Mutating a minibinder against a tetratricopeptide repeat protein

The target was a tetratricopeptide repeat protein from Flavobacteriaceae: MKHSIILLVFLASFAGFSQNNSTLSQHYEAFYKQMKEQGDVRGVINALTHLNVLSPNEARKDTLAYFYSNSGQHAQAINLLGAEKDTKASNLAVEVKARSLKALNQPQLAVQQFDIMFSRKPDIYIAYDLVDLNLQIGKTVEAATYIKYGLEHSTDEDMLPFYESNPPYQVPLKAAFKYQEGLLKYNEDKENIDASIKLVDEAIVMAPNFKLAKQIRQLLLNQKEAGNAEKAKLTPNTTTPKEN

The starting design was a 67-residue minibinder: MRFPFSFQELIDIYLAATRANRDDDGSSSKSSSEAQSELLMAFIFLLTRLSRFPYDQEKFEKRWEAL

In silico complex, binder last:
């Protein structure tokens, strides 16, 4: 009789605990849906955090990291997922890590995640990002590989938007890759600035509205002028050319 | 988030700084030239990021509805 009462109290306590967690889970699932519909990212993060406390879930952790990153909380997203290369990670987790590390200006780490994305599903826009990242970290062989891929697999209808101008403009992705080839040439050899300018000019011919490429051309010309002035100092018997 | 300088203002500031640096050149011209090349590439990467920011954010935000 006493052992049966103790067992019954234990079972009732266990059932009550289980029912309370189920009710709280239903509440926070509904709260999540409502916050998501309202676009209230703080509310979404709150709801998903509560759900993960009640019942840890790896897919929900990836979703929570997405909402951290989407709200500009990139460090929190990386704290949640880790920064390491993980070829077994979900597509969402890899994408969140790639974009958060890029936003945190961690190109060495970001390129590892973008490499996973490309290996899973080759894509010309991922290739464009990989060129930018590889140029930034000085991996010119890898950048050349992705430029070649982009030029071979893009069509004249594939467009890339740019936002430094108001209104924004679009250029053919082929022109954007040709521009990146110009940057690659200078990155490979700083003395190769004329070849770099020529490639940037080819990109501008392909896309006459490519304002960024025109601005970078101006910077390359200024750098070339600085280099010419430097050489003139090293040969003091040479008179500076006068403009006609 | 709004950036405090226009794109052209950033370029104008960079170009003015490179002219001032040439006018105040030190004794080590070769080291200065290498530093200028590194600064140019860093500035080009900055401009590239700024020119693309809204697109990267827009593409990422589209996943919101799927989740």

The site extended across several target helices and a stretch from L160 to E164. The binder's first helix lay along target Q215, L219 and N222. Its second ran from target Y186 past Y163 to Y66 and F67. All complexes were modelled, and the outcomes drawn from them are predictions rather than measurements. Each mutant was made from, and compared with, the best binder so far, called the parent.

L40E ranked far worse than the parent. The leucine had packed against target Y186, L219 and Q223, and the mutant could not be placed on the target reliably. A negative charge was probably costly among these partly hydrophobic neighbours.

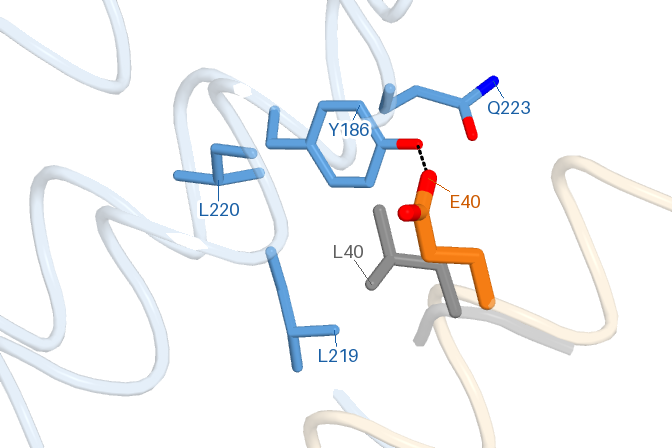
L40E beside target Y186, L219 and Q223, with the old side chain gray, the new one orange and target residues blue. Throughout, dashed lines are the polar contacts of just the one model drawn; some don't hold up in repeat predictions, and the text doesn't count them.

Y55M was predicted to be harmless. Methionine kept the tyrosine's contact with target Y163 but not P161. Binder D56 also lost both a salt bridge to target K102 and an unfavorable approach to target D129, changes that may have offset each other. Like all mutants that tied or lost, this one was set aside.

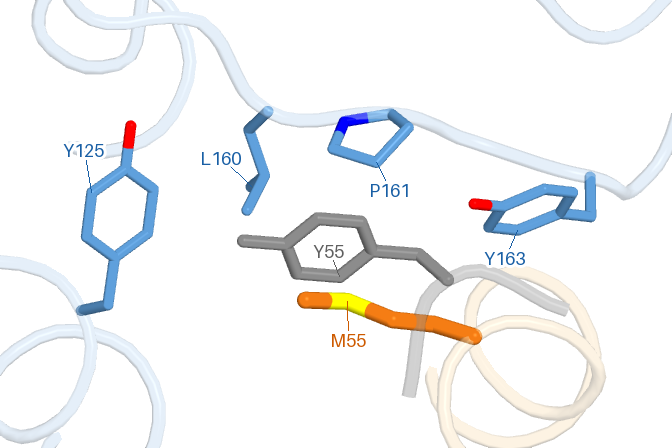
Y55M near target L160, P161 and Y163.

R22V with E65A left predicted affinity about the same. Valine gave up the arginine's packing on target A226 and only grazed K233, while the backbone of binder A65 hydrogen-bonded to target K36. Neither charged side chain seemed essential.

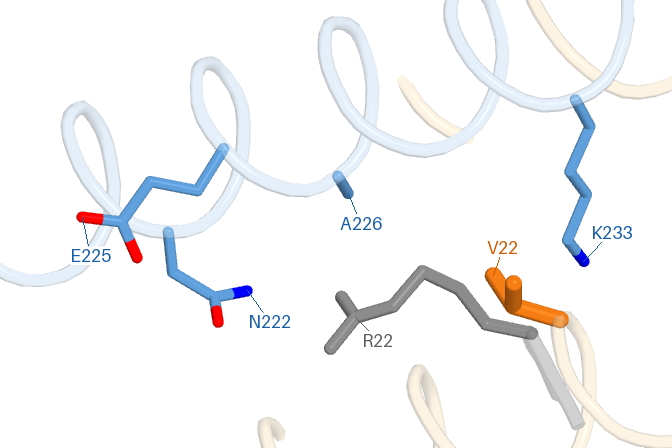
R22V near target A226 and K233.

I44K was predicted to impair binding severely. The isoleucine, in the second helix, had rested against target L183 and I216, and no dependable pose emerged with lysine. Burying a charge between aliphatic side chains was the likely difficulty, since they cannot replace the water it must shed.

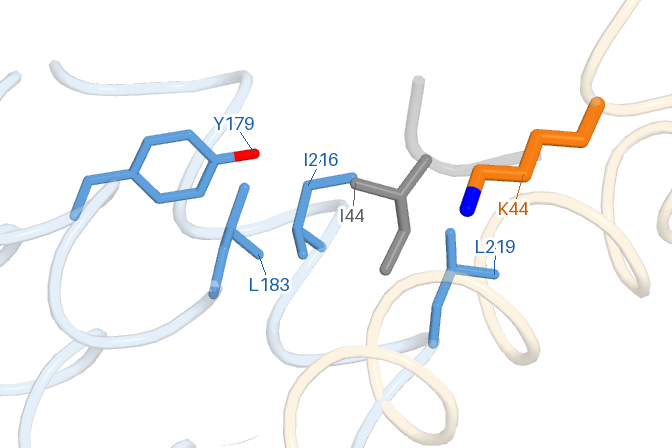
I44K laid onto the parent's pose, with target L183 and I216.

With L47F the modelled interface deteriorated sharply. Leucine had only brushed target L212, I216 and L219, whereas phenylalanine packed against I216 and L219. However, binder L15 and F43 lost their contacts with target L219, and binder R52 lost its hydrogen bond to the backbone of target P161. The larger ring may have pushed its neighbours out of position.

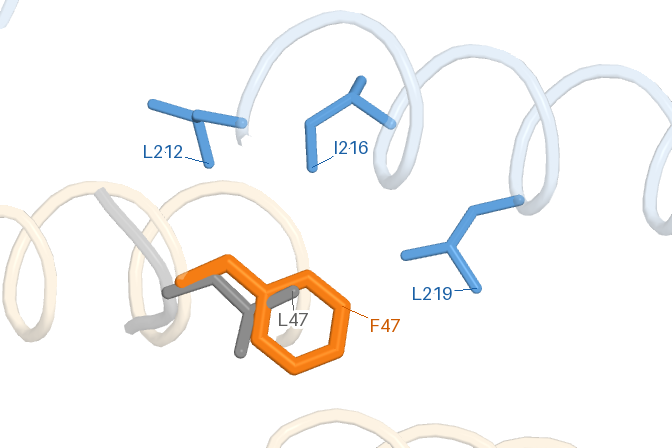
L47F beside target L212, I216 and L219.

W64F made little difference to the ranking. Near the binder's C-terminus, tryptophan had contacted target K36, G39, V41, Y66, F67 and N70. Phenylalanine settled instead against target Y66, L92 and E95, suggesting that this end could adopt alternative arrangements.

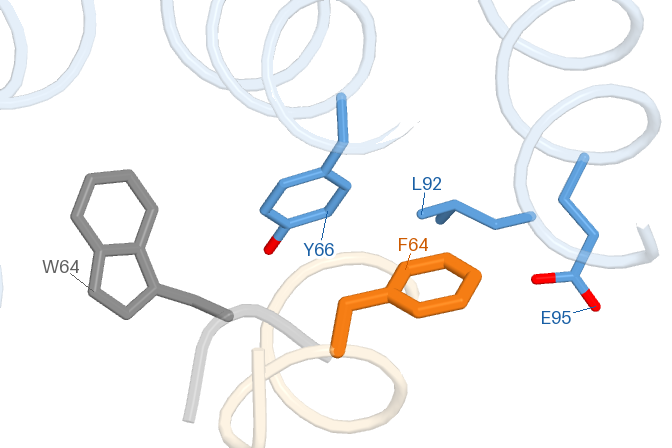
W64F with target Y66, L92 and E95, the parent laid onto the new pose.

Together, F60Y and W64S were predicted to be harmless. Tyrosine retained the phenylalanine's packing on target Y66, N70 and R99, but serine scarcely reached Y66. Binder R49 gained a hydrogen bond to the backbone of target A103. In this combination, even the tryptophan's extensive contacts appeared dispensable.

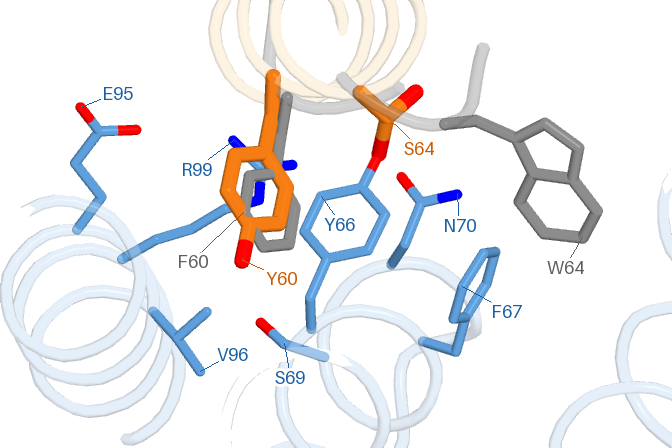
F60Y and W64S near target Y66, F67, N70 and R99.

D25E ranked level with the parent. Neither acid made a steady target contact from this binder loop, so lengthening the side chain presumably changed little at the interface.

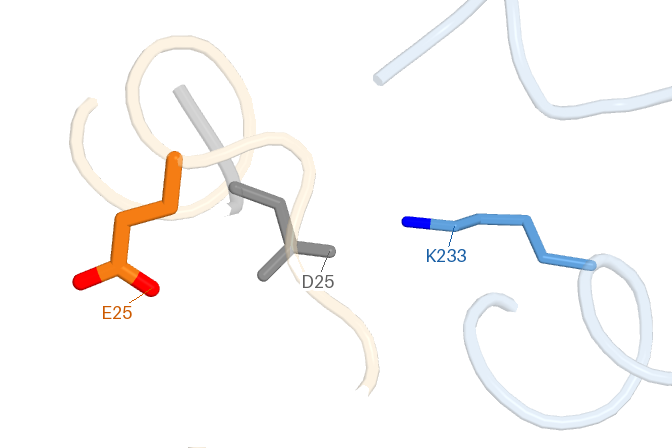
D25E with target K233.

Predicted affinity was essentially unchanged by Q36Y. Both side chains merely skimmed target Q223. Elsewhere, binder I11 gained packing on target L219 and binder R22 a hydrogen bond to target Q223, without evident benefit.

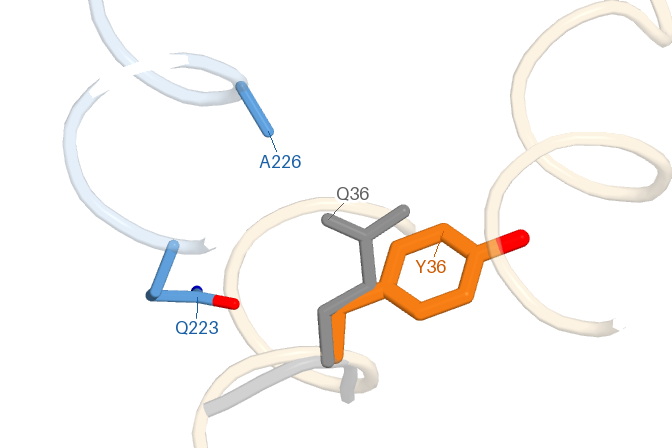
Q36Y beside target Q223 and A226.

L67Q, at the binder's last residue, was predicted to be neutral. Glutamine lost the leucine's packing on target T63 and L92 but still lay against Y66 and F67. Its backbone hydrogen bonds to target Y32 and K36 also survived, which may explain the tolerance.

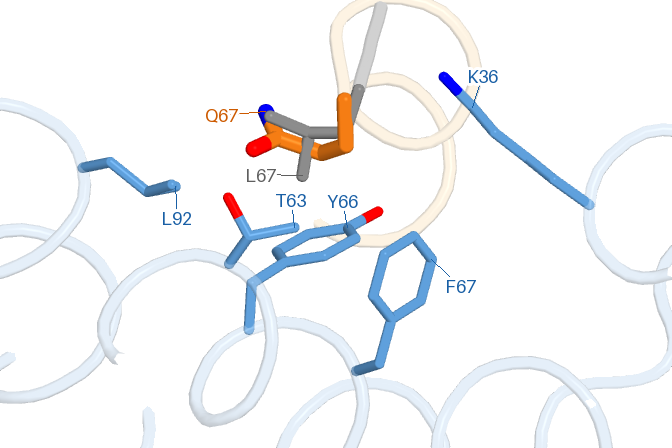
L67Q among target K36, T63, Y66, F67 and L92.

The double charge reversal R22E and K59E ranked alongside the parent. Packing from position 22 on target A226 dwindled to a light touch, and position 59 lost its glancing contacts with target R99 and Y125. Both positions seemed peripheral.

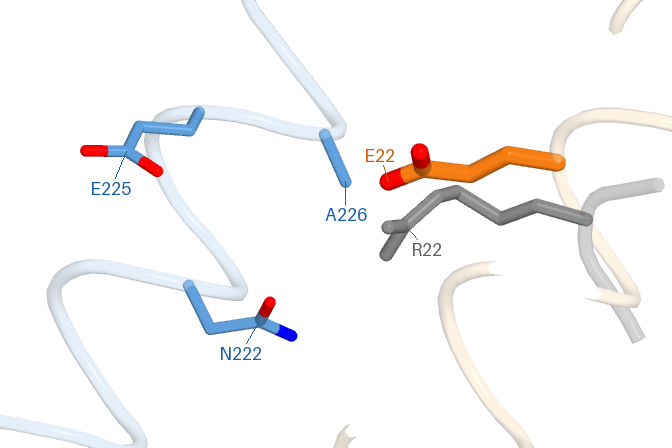
R22E near target N222, E225 and A226.

R22Q with R52M was predicted neither to improve nor to impair binding. Glutamine hardly touched target A226. Methionine lost the hydrogen bond from R52 to the backbone of target P161 but preserved packing on target L160 and F162, apparently standing in for the arginine's aliphatic stem.

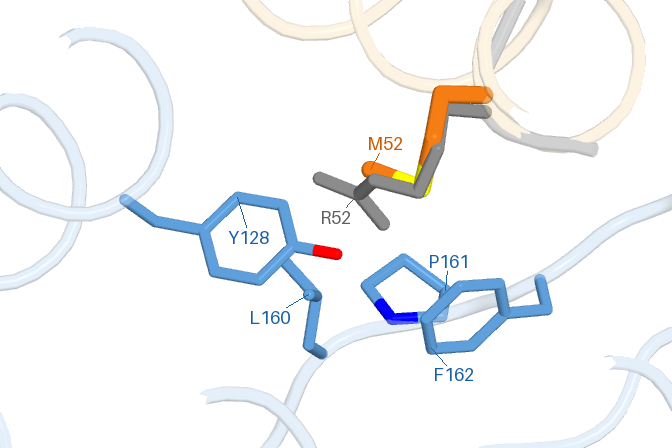
R52M beside target L160, P161 and F162.

P54Y was predicted to improve binding and became the new parent. Proline had packed on target Y163, and tyrosine reached both Y163 and E164. Binder S51 exchanged its backbone hydrogen bond with target Y163 for a hydrogen bond to E164, while binder R52 lost contacts with target L160 and P161. Farther away, binder Q8 and I11 gained contacts with target Q218 and L219, respectively. The benefit could have come from the broader aromatic surface, from releasing proline's constraint on the helix, or from both.

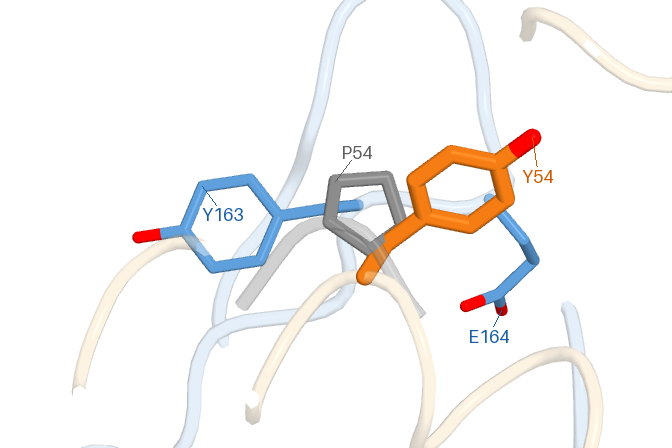
P54Y beside target Y163 and E164.

L40N with R63I gave higher predicted affinity, and both mutations were carried forward with P54Y. Asparagine still packed on target Y186 and L219, and added hydrogen bonds to Y186 and the L219 backbone. Unlike the earlier glutamate, it offered polar groups without a charge, which may be why it was accommodated. Isoleucine gave up the arginine's salt bridge to target E95, kept contact with target Y66 and reached L92. Neither mutation was tested alone, so the gain could not be assigned to either.

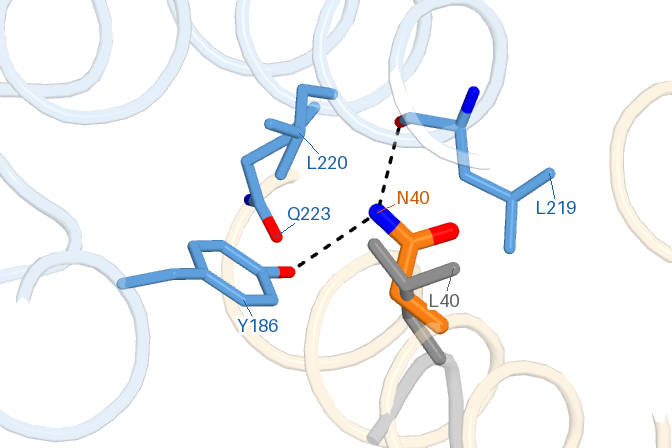
L40N among target Y186, L219 and Q223.

F3W with T48H ranked worse than this parent. Position 3 made no steady target contact before or after. Histidine hydrogen-bonded to target D132 and Y179, which threonine had only grazed, but binder F7 and L50 lost packing on target K211 and E164, respectively. Binder R52 gained a salt bridge to target D129 while approaching the like charge of target K102. These rearrangements may have outweighed the new bonds, although an effect of F3W could not be excluded.

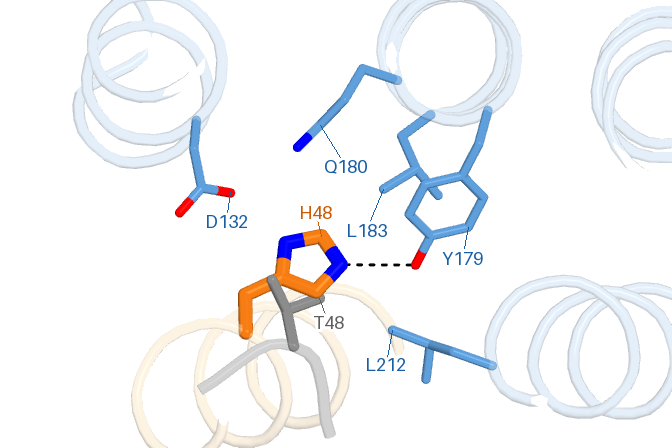
T48H near target D132, Y179 and L212.

F7L with R22Q was predicted to be harmless, and the parent was retained. Leucine kept the phenylalanine's contact with target E164 but lost K211, L212 and Q215. Glutamine lost the salt bridge to target E225 and the hydrogen bond to the N222 backbone that arginine made in this parent. New packing by binder L47 on target L212, and by binder T48 on target D132, may have compensated.

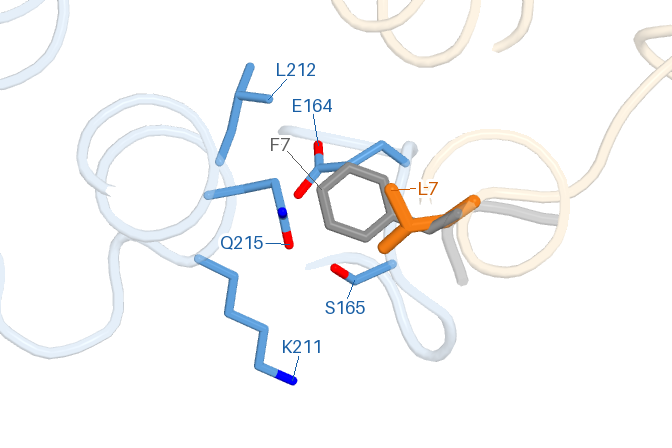
F7L near target E164, K211, L212 and Q215.

The best design thus carried L40N, P54Y and R63I. It ranked far better than the starting design, and its interface was modelled with confidence.

Its sequence was: MRFPFSFQELIDIYLAATRANRDDDGSSSKSSSEAQSELNMAFIFLLTRLSRFYYDQEKFEKIWEAL

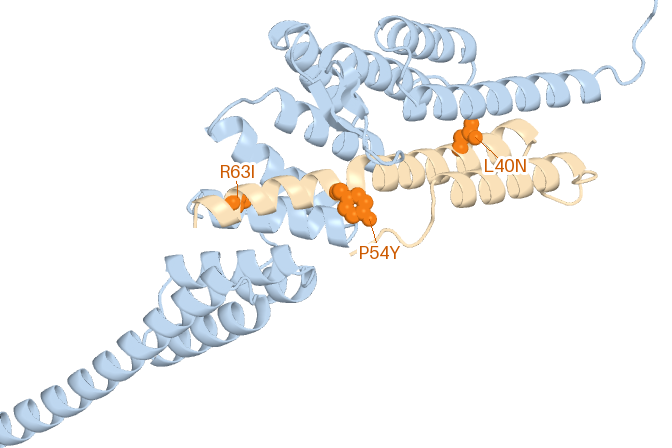
The final complex, with the target pale blue, the binder pale orange and the side chains of L40N, P54Y and R63I as orange spheres.

The predictions favored a binder whose second helix fitted closely against target L183, Y186, I216 and L219. The sensitive binder positions lay here. Position 44 was best left as a hydrophobic isoleucine, and position 47 as a leucine rather than a bulkier ring. Position 40 suited an uncharged residue, either leucine or a hydrogen-bonding asparagine, the latter favored together with isoleucine at 63 against target Y66 and L92. Beside target Y163 and E164, tyrosine was preferred to proline at binder position 54.

Binder positions 22, 64 and 67 accepted quite different side chains, so a modelled contact did not by itself make a residue essential. The changes to avoid, on these predictions, were glutamate at 40, lysine at 44, phenylalanine at 47 and the pairing of F3W with T48H.